Design review of a minibinder against a nuclear transport factor 2 family protein

The target, from Glaciibacter flavus: MATGSDTTGGTTGDDTTGATSAEEIARAFSSHRFEAALSHFADDVIWTLVGASDPVVGRDAVRTVCASTAKDLANATTEFQRFRTVVGEDSVAVDSLARYTDPSGKVSVVASCDIYDFAEGLVTEIVSYTVEVFE

The starting binder, 66 residues long: SEEDRLYLLIVETDKDGNVVDARFYNPDEYPDIEEIKEEYDLFPVPVMPLPDGGKLIVYLARPKPQ

A model of the two together, with the target as the first chain:
Amino acid sequence: MATGSDTTGGTTGDDTTGATSAEEIARAFSSHRFEAALSHFADDVIWTLVGASDPVVGRDAVRTVCASTAKDLANATTEFQRFRTVVGEDSVAVDSLARYTDPSGKVSVVASCDIYDFAEGLVTEIVSYTVEVFE
Amino acid sequence: SEEDRLYLLIVETDKDGNVVDARFYNPDEYPDIEEIKEEYDLFPVPVMPLPDGGKLIVYLARPKPQ
Repeated sequence: MATGSDTTGGTTGDDTTGATSAEEIARAFSSHRFEAALSHFADDVIWTLVGASDPVVGRDAVRTVCASTAKDLANATTEFQRFRTVVGEDSVAVDSLARYTDPSGKVSVVASCDIYDFAEGLVTEIVSYTVEVFE
Repeated sequence: SEEDRLYLLIVETDKDGNVVDARFYNPDEYPDIEEIKEEYDLFPVPVMPLPDGGKLIVYLARPKPQ
């Protein structure tokens, strides 16, 4: 009788060797770690904030909006009460609930869903749905 | 005014269209989808397909006029 068998190597993913995954990029941007995420944005990225009249077009414009946001956030305490990612084939959604407390103690709770589209490892589009939650 | 408020509904389905998660952001409430449809106008926006054949669907929700 014959014995035999071997395992021939299959292709393995090696996305831990310094590559930043789509999920990590989306998580970074949606949790306000903007500069870590922005290095992975396409030059011509489009960020649509649903309800606003115009999208933010281009990575430099996105960086400018993010800088303004970061300044506002530095004056507040942010607590993510929920933070969930959903990973698609070339897309990631981030579903979050954030509680902001300003220096006067006023609280705002904001529900968001940010949907990221990727091409060749870069963010090409973001669509953001953001609503304030009232108690 | 409260009649002008928008709410966020996020629905995840499996490949057969069954709802496997639904989150309606009014803290501490996850009402039945059919009840939501009775009381709110839902405005669907892009559907994100999932690798298993399911979908993530984001709705903006606005209370129906009386």

The site is a stretch of target strands and adjoining loops. It offers nonpolar surface at V86, A93, A111, C113, Y129 and V131, beside a charged patch of R82, R84 and D95. The binder meets it mainly with its own four strands. All structures and outcomes here are computed, and none has been checked by experiment. Each round is compared with the parent, the best design up to that point.

Round 1 changes R to K at position 5, Y to A at 7 and L to S at 60, and is predicted to be strongly deleterious. In the parent, binder R5 lies against target F134, Y7 grazes V131 and L60 rests on Y129. The variant has no reliable placement, perhaps because alanine and serine supply too little nonpolar surface.

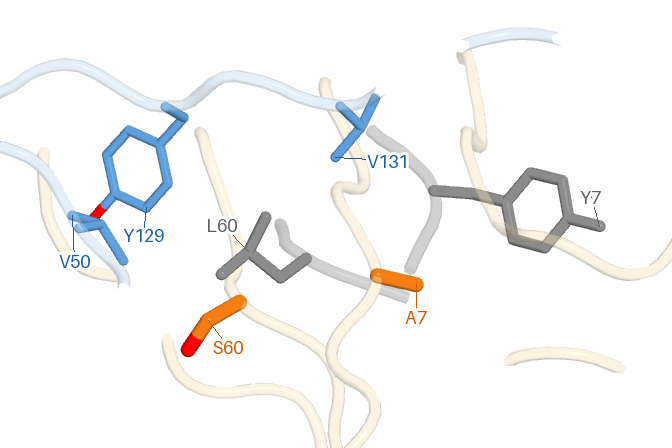
L to S at 60 and Y to A at 7 near target V50, Y129 and V131, with old side chains gray, new ones orange and the target blue. Here and below, any dashes link polar atoms that lie close in one sampled model; a bond that most other predictions lack is treated as absent in the text.

Round 2, with L to V at position 6, P to R at 51 and L to D at 60, is expected to reduce affinity. Binder L6 skims target V131, and P51 sits against G88. The new arrangement is uncertain, but a carboxylate is a plausible misfit where leucine covers target Y129.

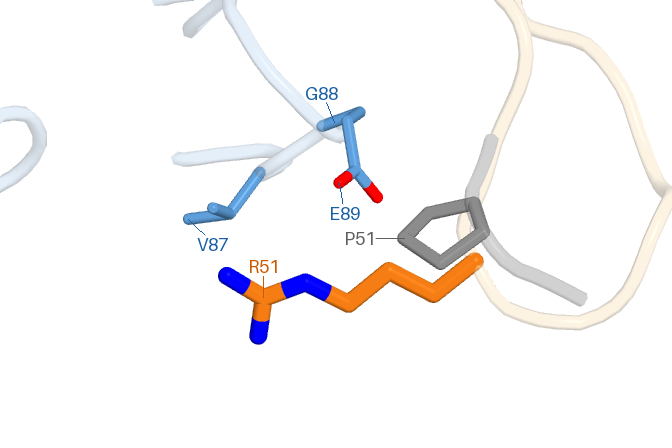
P to R at 51 beside target V87, G88 and E89.

Round 3 substitutes E to N at position 12, L to E at 50 and L to V at 60, and the modelled interface deteriorates. No dependable pose emerges. Asparagine cannot keep binder E12's salt bridge to target R84, glutamate brings charge near V86 and V87, and valine has less reach toward Y129. Any of these could contribute.

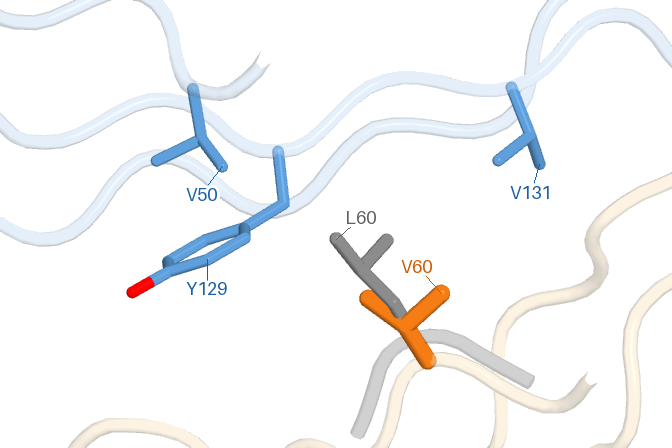
L to V at 60 with target V50, Y129 and V131.

Round 4 pairs R to E at position 5 with L to E at 56 and is predicted to weaken binding sharply. The parent's residues touch target F134 and V86, respectively. The variant cannot be placed with confidence; both nonpolar partners probably make poor neighbors for an acid.

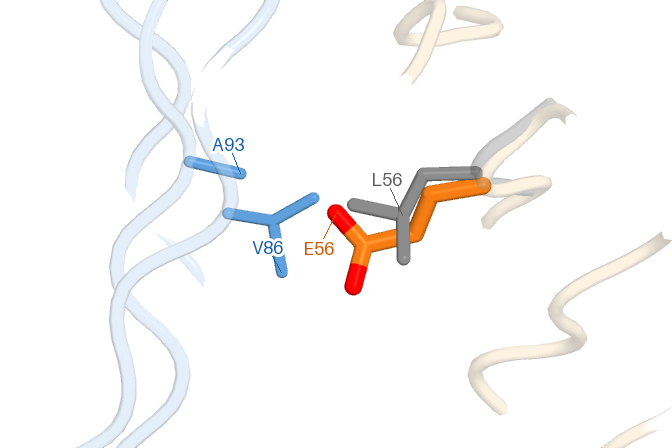
L to E at 56, overlaid on the parent's pose, near target V86 and A93.

In round 5, R to S at position 5, M to E at 48 and L to N at 56 are together predicted to be very harmful. Binder M48 spans target V86, S91, V92 and A93, and L56 shares V86. Polar replacements would strip this patch of its hydrophobic cover, which may be why no clear pose forms.

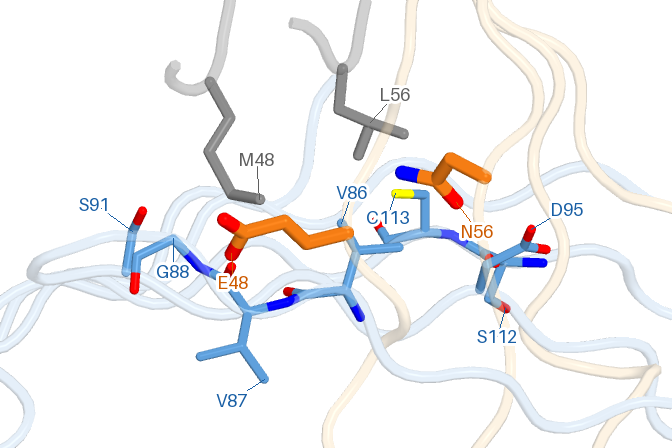
M to E at 48 and L to N at 56 on the parent's pose, with target residues including V86, G88 and S91.

Round 6 makes M to L at position 48, L to M at 50 and V to E at 58, and is expected to reduce affinity greatly. The binding geometry is unresolved. The first two substitutions stay hydrophobic, though shape may matter near target V86. The third puts a charge where valine meets target C113 and Y129, a likely penalty.

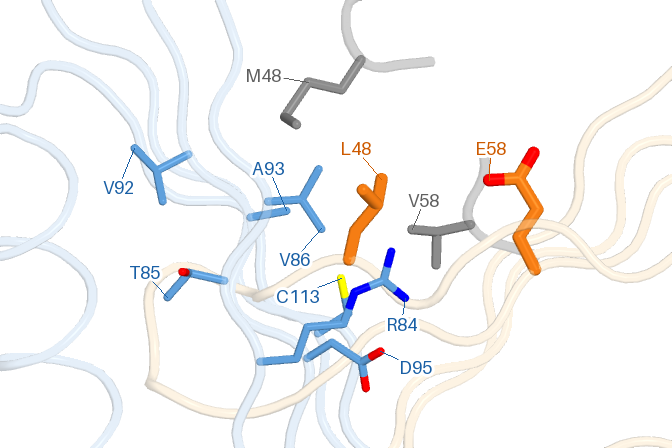
M to L at 48 and V to E at 58 on the parent's pose, with target residues including V86, A93 and C113.

With L to W at position 8, R to H at 23 and P to H at 27 in round 7, the modelled interface deteriorates badly, leaving no trustworthy pose. Tryptophan may crowd the spot leucine occupies on target A111 and S112, and histidine may fit less well than proline against V133 and E135. Moving binder R23's positive charge away from target R82 and R84 does not rescue the combination.

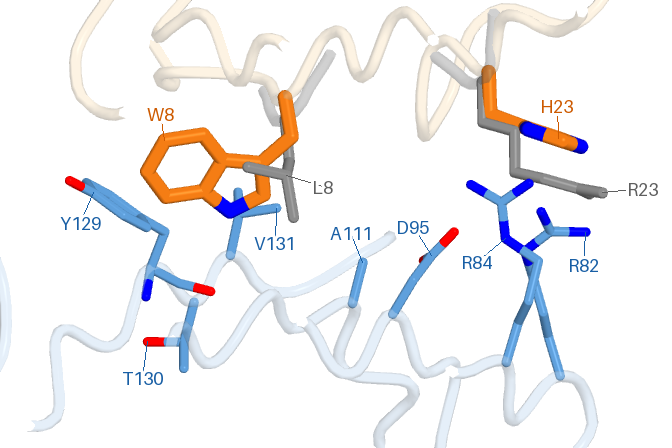
L to W at 8 and R to H at 23 among target residues including R82, R84, A111 and V131.

Round 8 changes Y to H at position 30 and L to F at 60, and is predicted to be strongly beneficial. Where leucine lies on target Y129, phenylalanine also reaches V50 and V131. Binder H30 loses the tyrosine's faint touch on target R82; elsewhere, L56 gains target A93 and R23 leaves R82. The broader ring at 60 is the likeliest cause, though it is not tested alone. This variant becomes the parent.

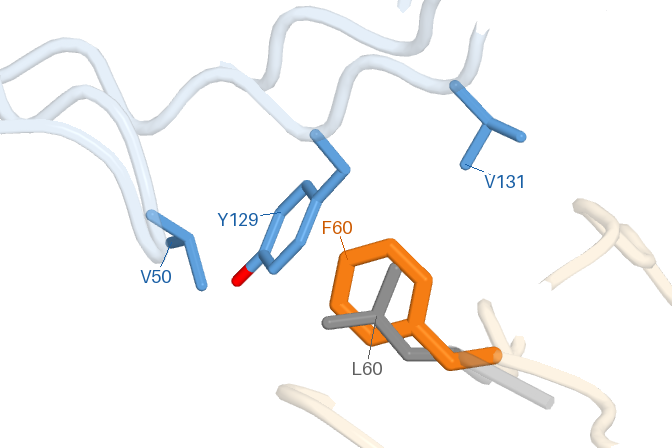
L to F at 60 with target V50, Y129 and V131.

Round 9 combines Y to F at position 25, V to M at 45 and L to F at 56, and is predicted to weaken binding substantially. Binder Y25 hydrogen-bonds to target D95 and touches R82, L97 and A111; phenylalanine, lacking the hydroxyl, keeps only A111. M45 adds target V50 and F56 adds C113, but binder I10, P27 and P51 each lose a partner. The missing hydrogen bond is a reasonable suspect.

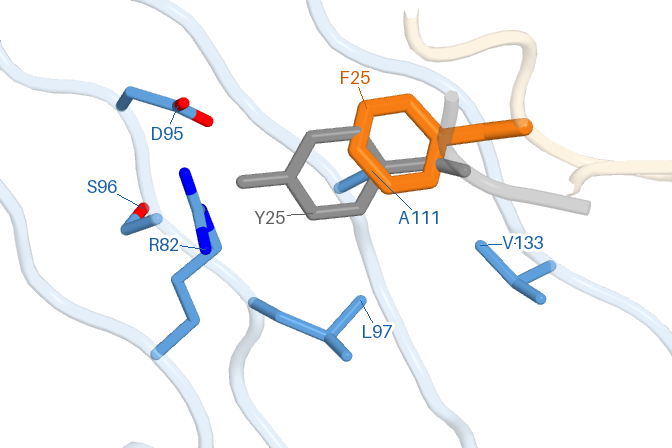
Y to F at 25 with target residues including R82, D95, L97 and A111.

Round 10 brings L to S at position 6, E to K at 38 and P to F at 46, and is expected to enhance affinity. Binder F46 extends proline's contact with target Y129 to I115, while S6 still only brushes V131 and K38 has no lasting contact. Binder L8 gains Y129 and V131, and the F24 backbone hydrogen-bonds to R82, although M48, V58 and F60 shed some packing. Added nonpolar coverage may explain the gain. All three substitutions carry forward.

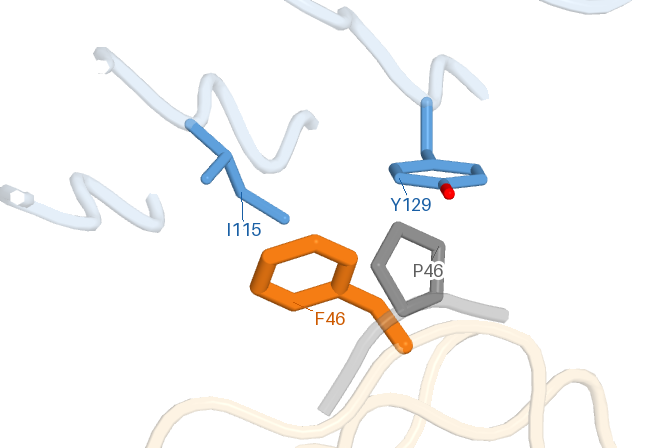
P to F at 46 beside target I115 and Y129.

Round 11, with S to A at position 6, P to K at 27 and F to V at 46, is predicted to be highly deleterious. Binder K27 gives up proline's hold on target V133 and E135. A6 and V46 keep the same partners, though valine offers I115 and Y129 less surface. Either that or the loosened loop at 27 could be responsible.

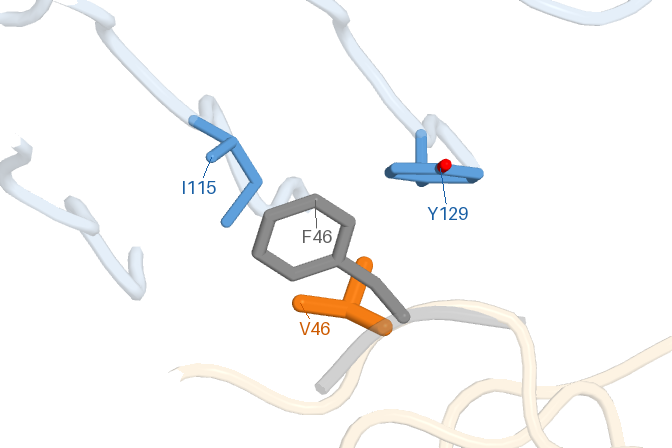
F to V at 46 beside target I115 and Y129.

In round 12, S to L at position 6, E to K at 39 and F to L at 60 are expected to lower affinity steeply. The pose becomes uncertain. Binder position 6 is marginal and 39 has no stable target contact, so suspicion falls on removing the ring from target Y129 and V131, consistent with round 8.

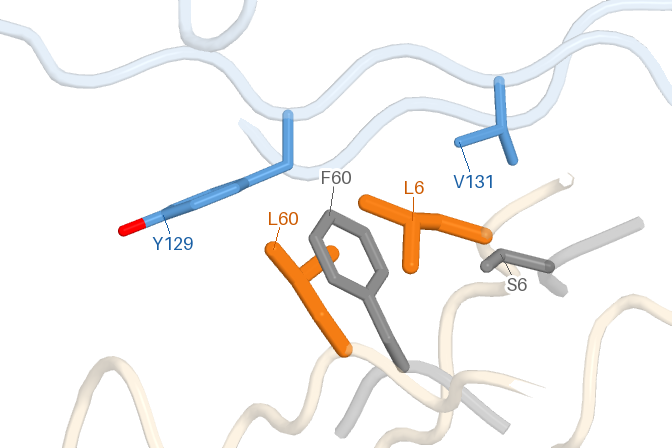
F to L at 60 and S to L at 6 near target Y129 and V131.

Round 13 makes E to W at position 12 and F to Y at 24, and is predicted to be very harmful, with no convincing pose. Binder E12 by now lies against target V86, where tryptophan may be too bulky. F24 bonds to target R82 through its backbone, so that contact does not explain any cost of the added hydroxyl.

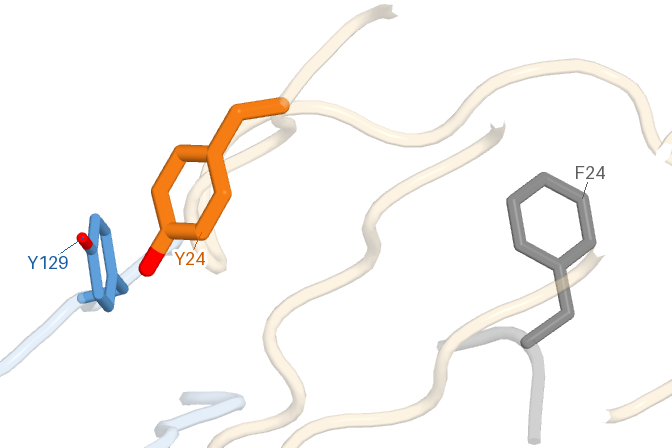
F to Y at 24, overlaid on the parent's pose, with target Y129.

After E to P at position 29 and L to H at 50 in round 14, the modelled interface deteriorates severely and the binder's position is ill defined. Proline cannot maintain the parent's salt bridge from E29 to target R82, and histidine is a more polar partner than leucine for target V86.

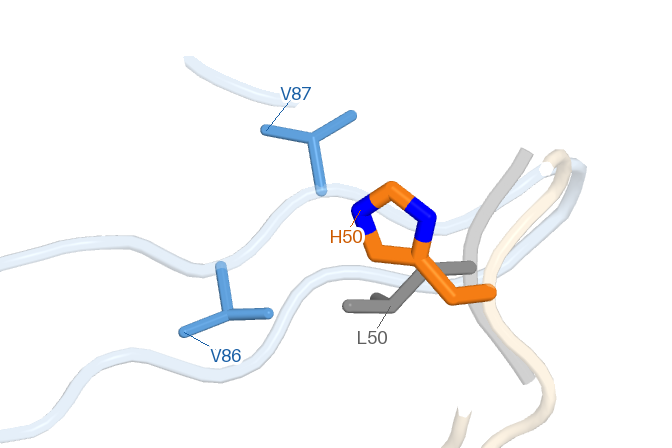
L to H at 50 near target V86 and V87.

Round 15 changes E to S at position 3, N to T at 26 and H to Y at 30, and is predicted to be helpful. Binder positions 3 and 30 have no persistent target contact before or after. T26 newly grazes target V133 and P27 gains F134, while the F24 and E29 bonds to R82 disappear. These shifts do not clearly explain the gain, but suggest that those bonds and H30 are dispensable. This becomes the parent.

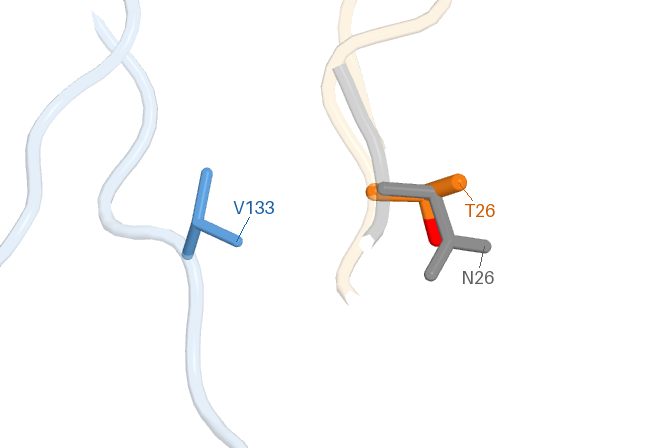
N to T at 26 beside target V133.

Round 16 substitutes L to F at position 8, I to V at 10 and M to Y at 48, and is predicted to weaken binding greatly. No secure pose is found. Rings may not fit where binder L8 meets target A111, S112, Y129 and V131, or where M48 meets V86, G88, S91 and A93. Valine also shortens I10's reach toward D95 and C113.

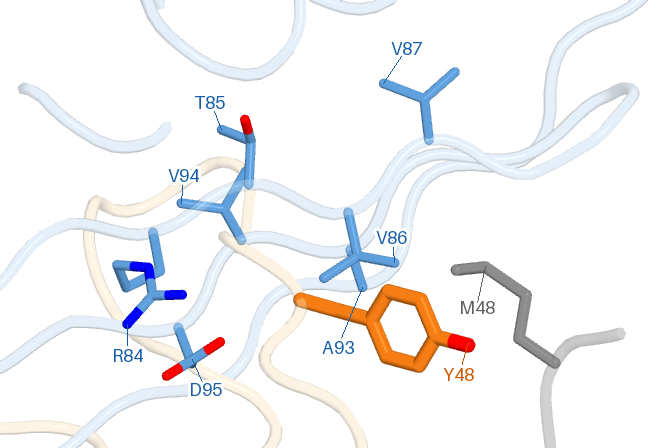
M to Y at 48 on the parent's pose, with target residues including V86, V87 and A93.

The round 15 design is the best overall, with a confidently modelled interface and a large predicted improvement over the start. It keeps the substitutions to S3, S6, T26, K38, F46 and F60.

Its sequence: SESDRSYLLIVETDKDGNVVDARFYTPDEYPDIEEIKKEYDLFPVFVMPLPDGGKLIVYFARPKPQ

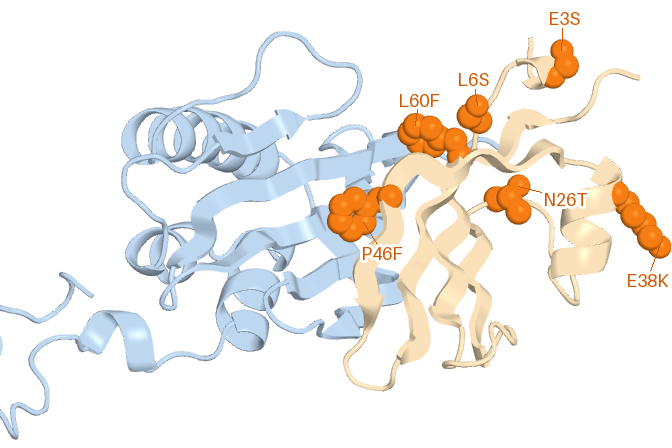
The final complex, target pale blue and binder pale orange, with side chains that differ from the start as orange spheres.

Since substitutions always come in groups, preferences at single positions remain inferences. The predictions favor phenylalanine at binder positions 46 and 60, both on target Y129, with F46 also reaching I115. They favor flexible aliphatic side chains at M48, L50 and L56 around target V86, and at L8 and I10 near A111 and C113. They also support keeping Y25 for its hydrogen bond to target D95 and P27 against V133 to E135; binder D21 and R23 pair with target R84 and D95 in the best model. They disfavor charged or polar residues at binder 48, 50, 56, 58 and 60, smaller side chains at 46 and 60, and added aromatic bulk at 8, 12, 48 and 56.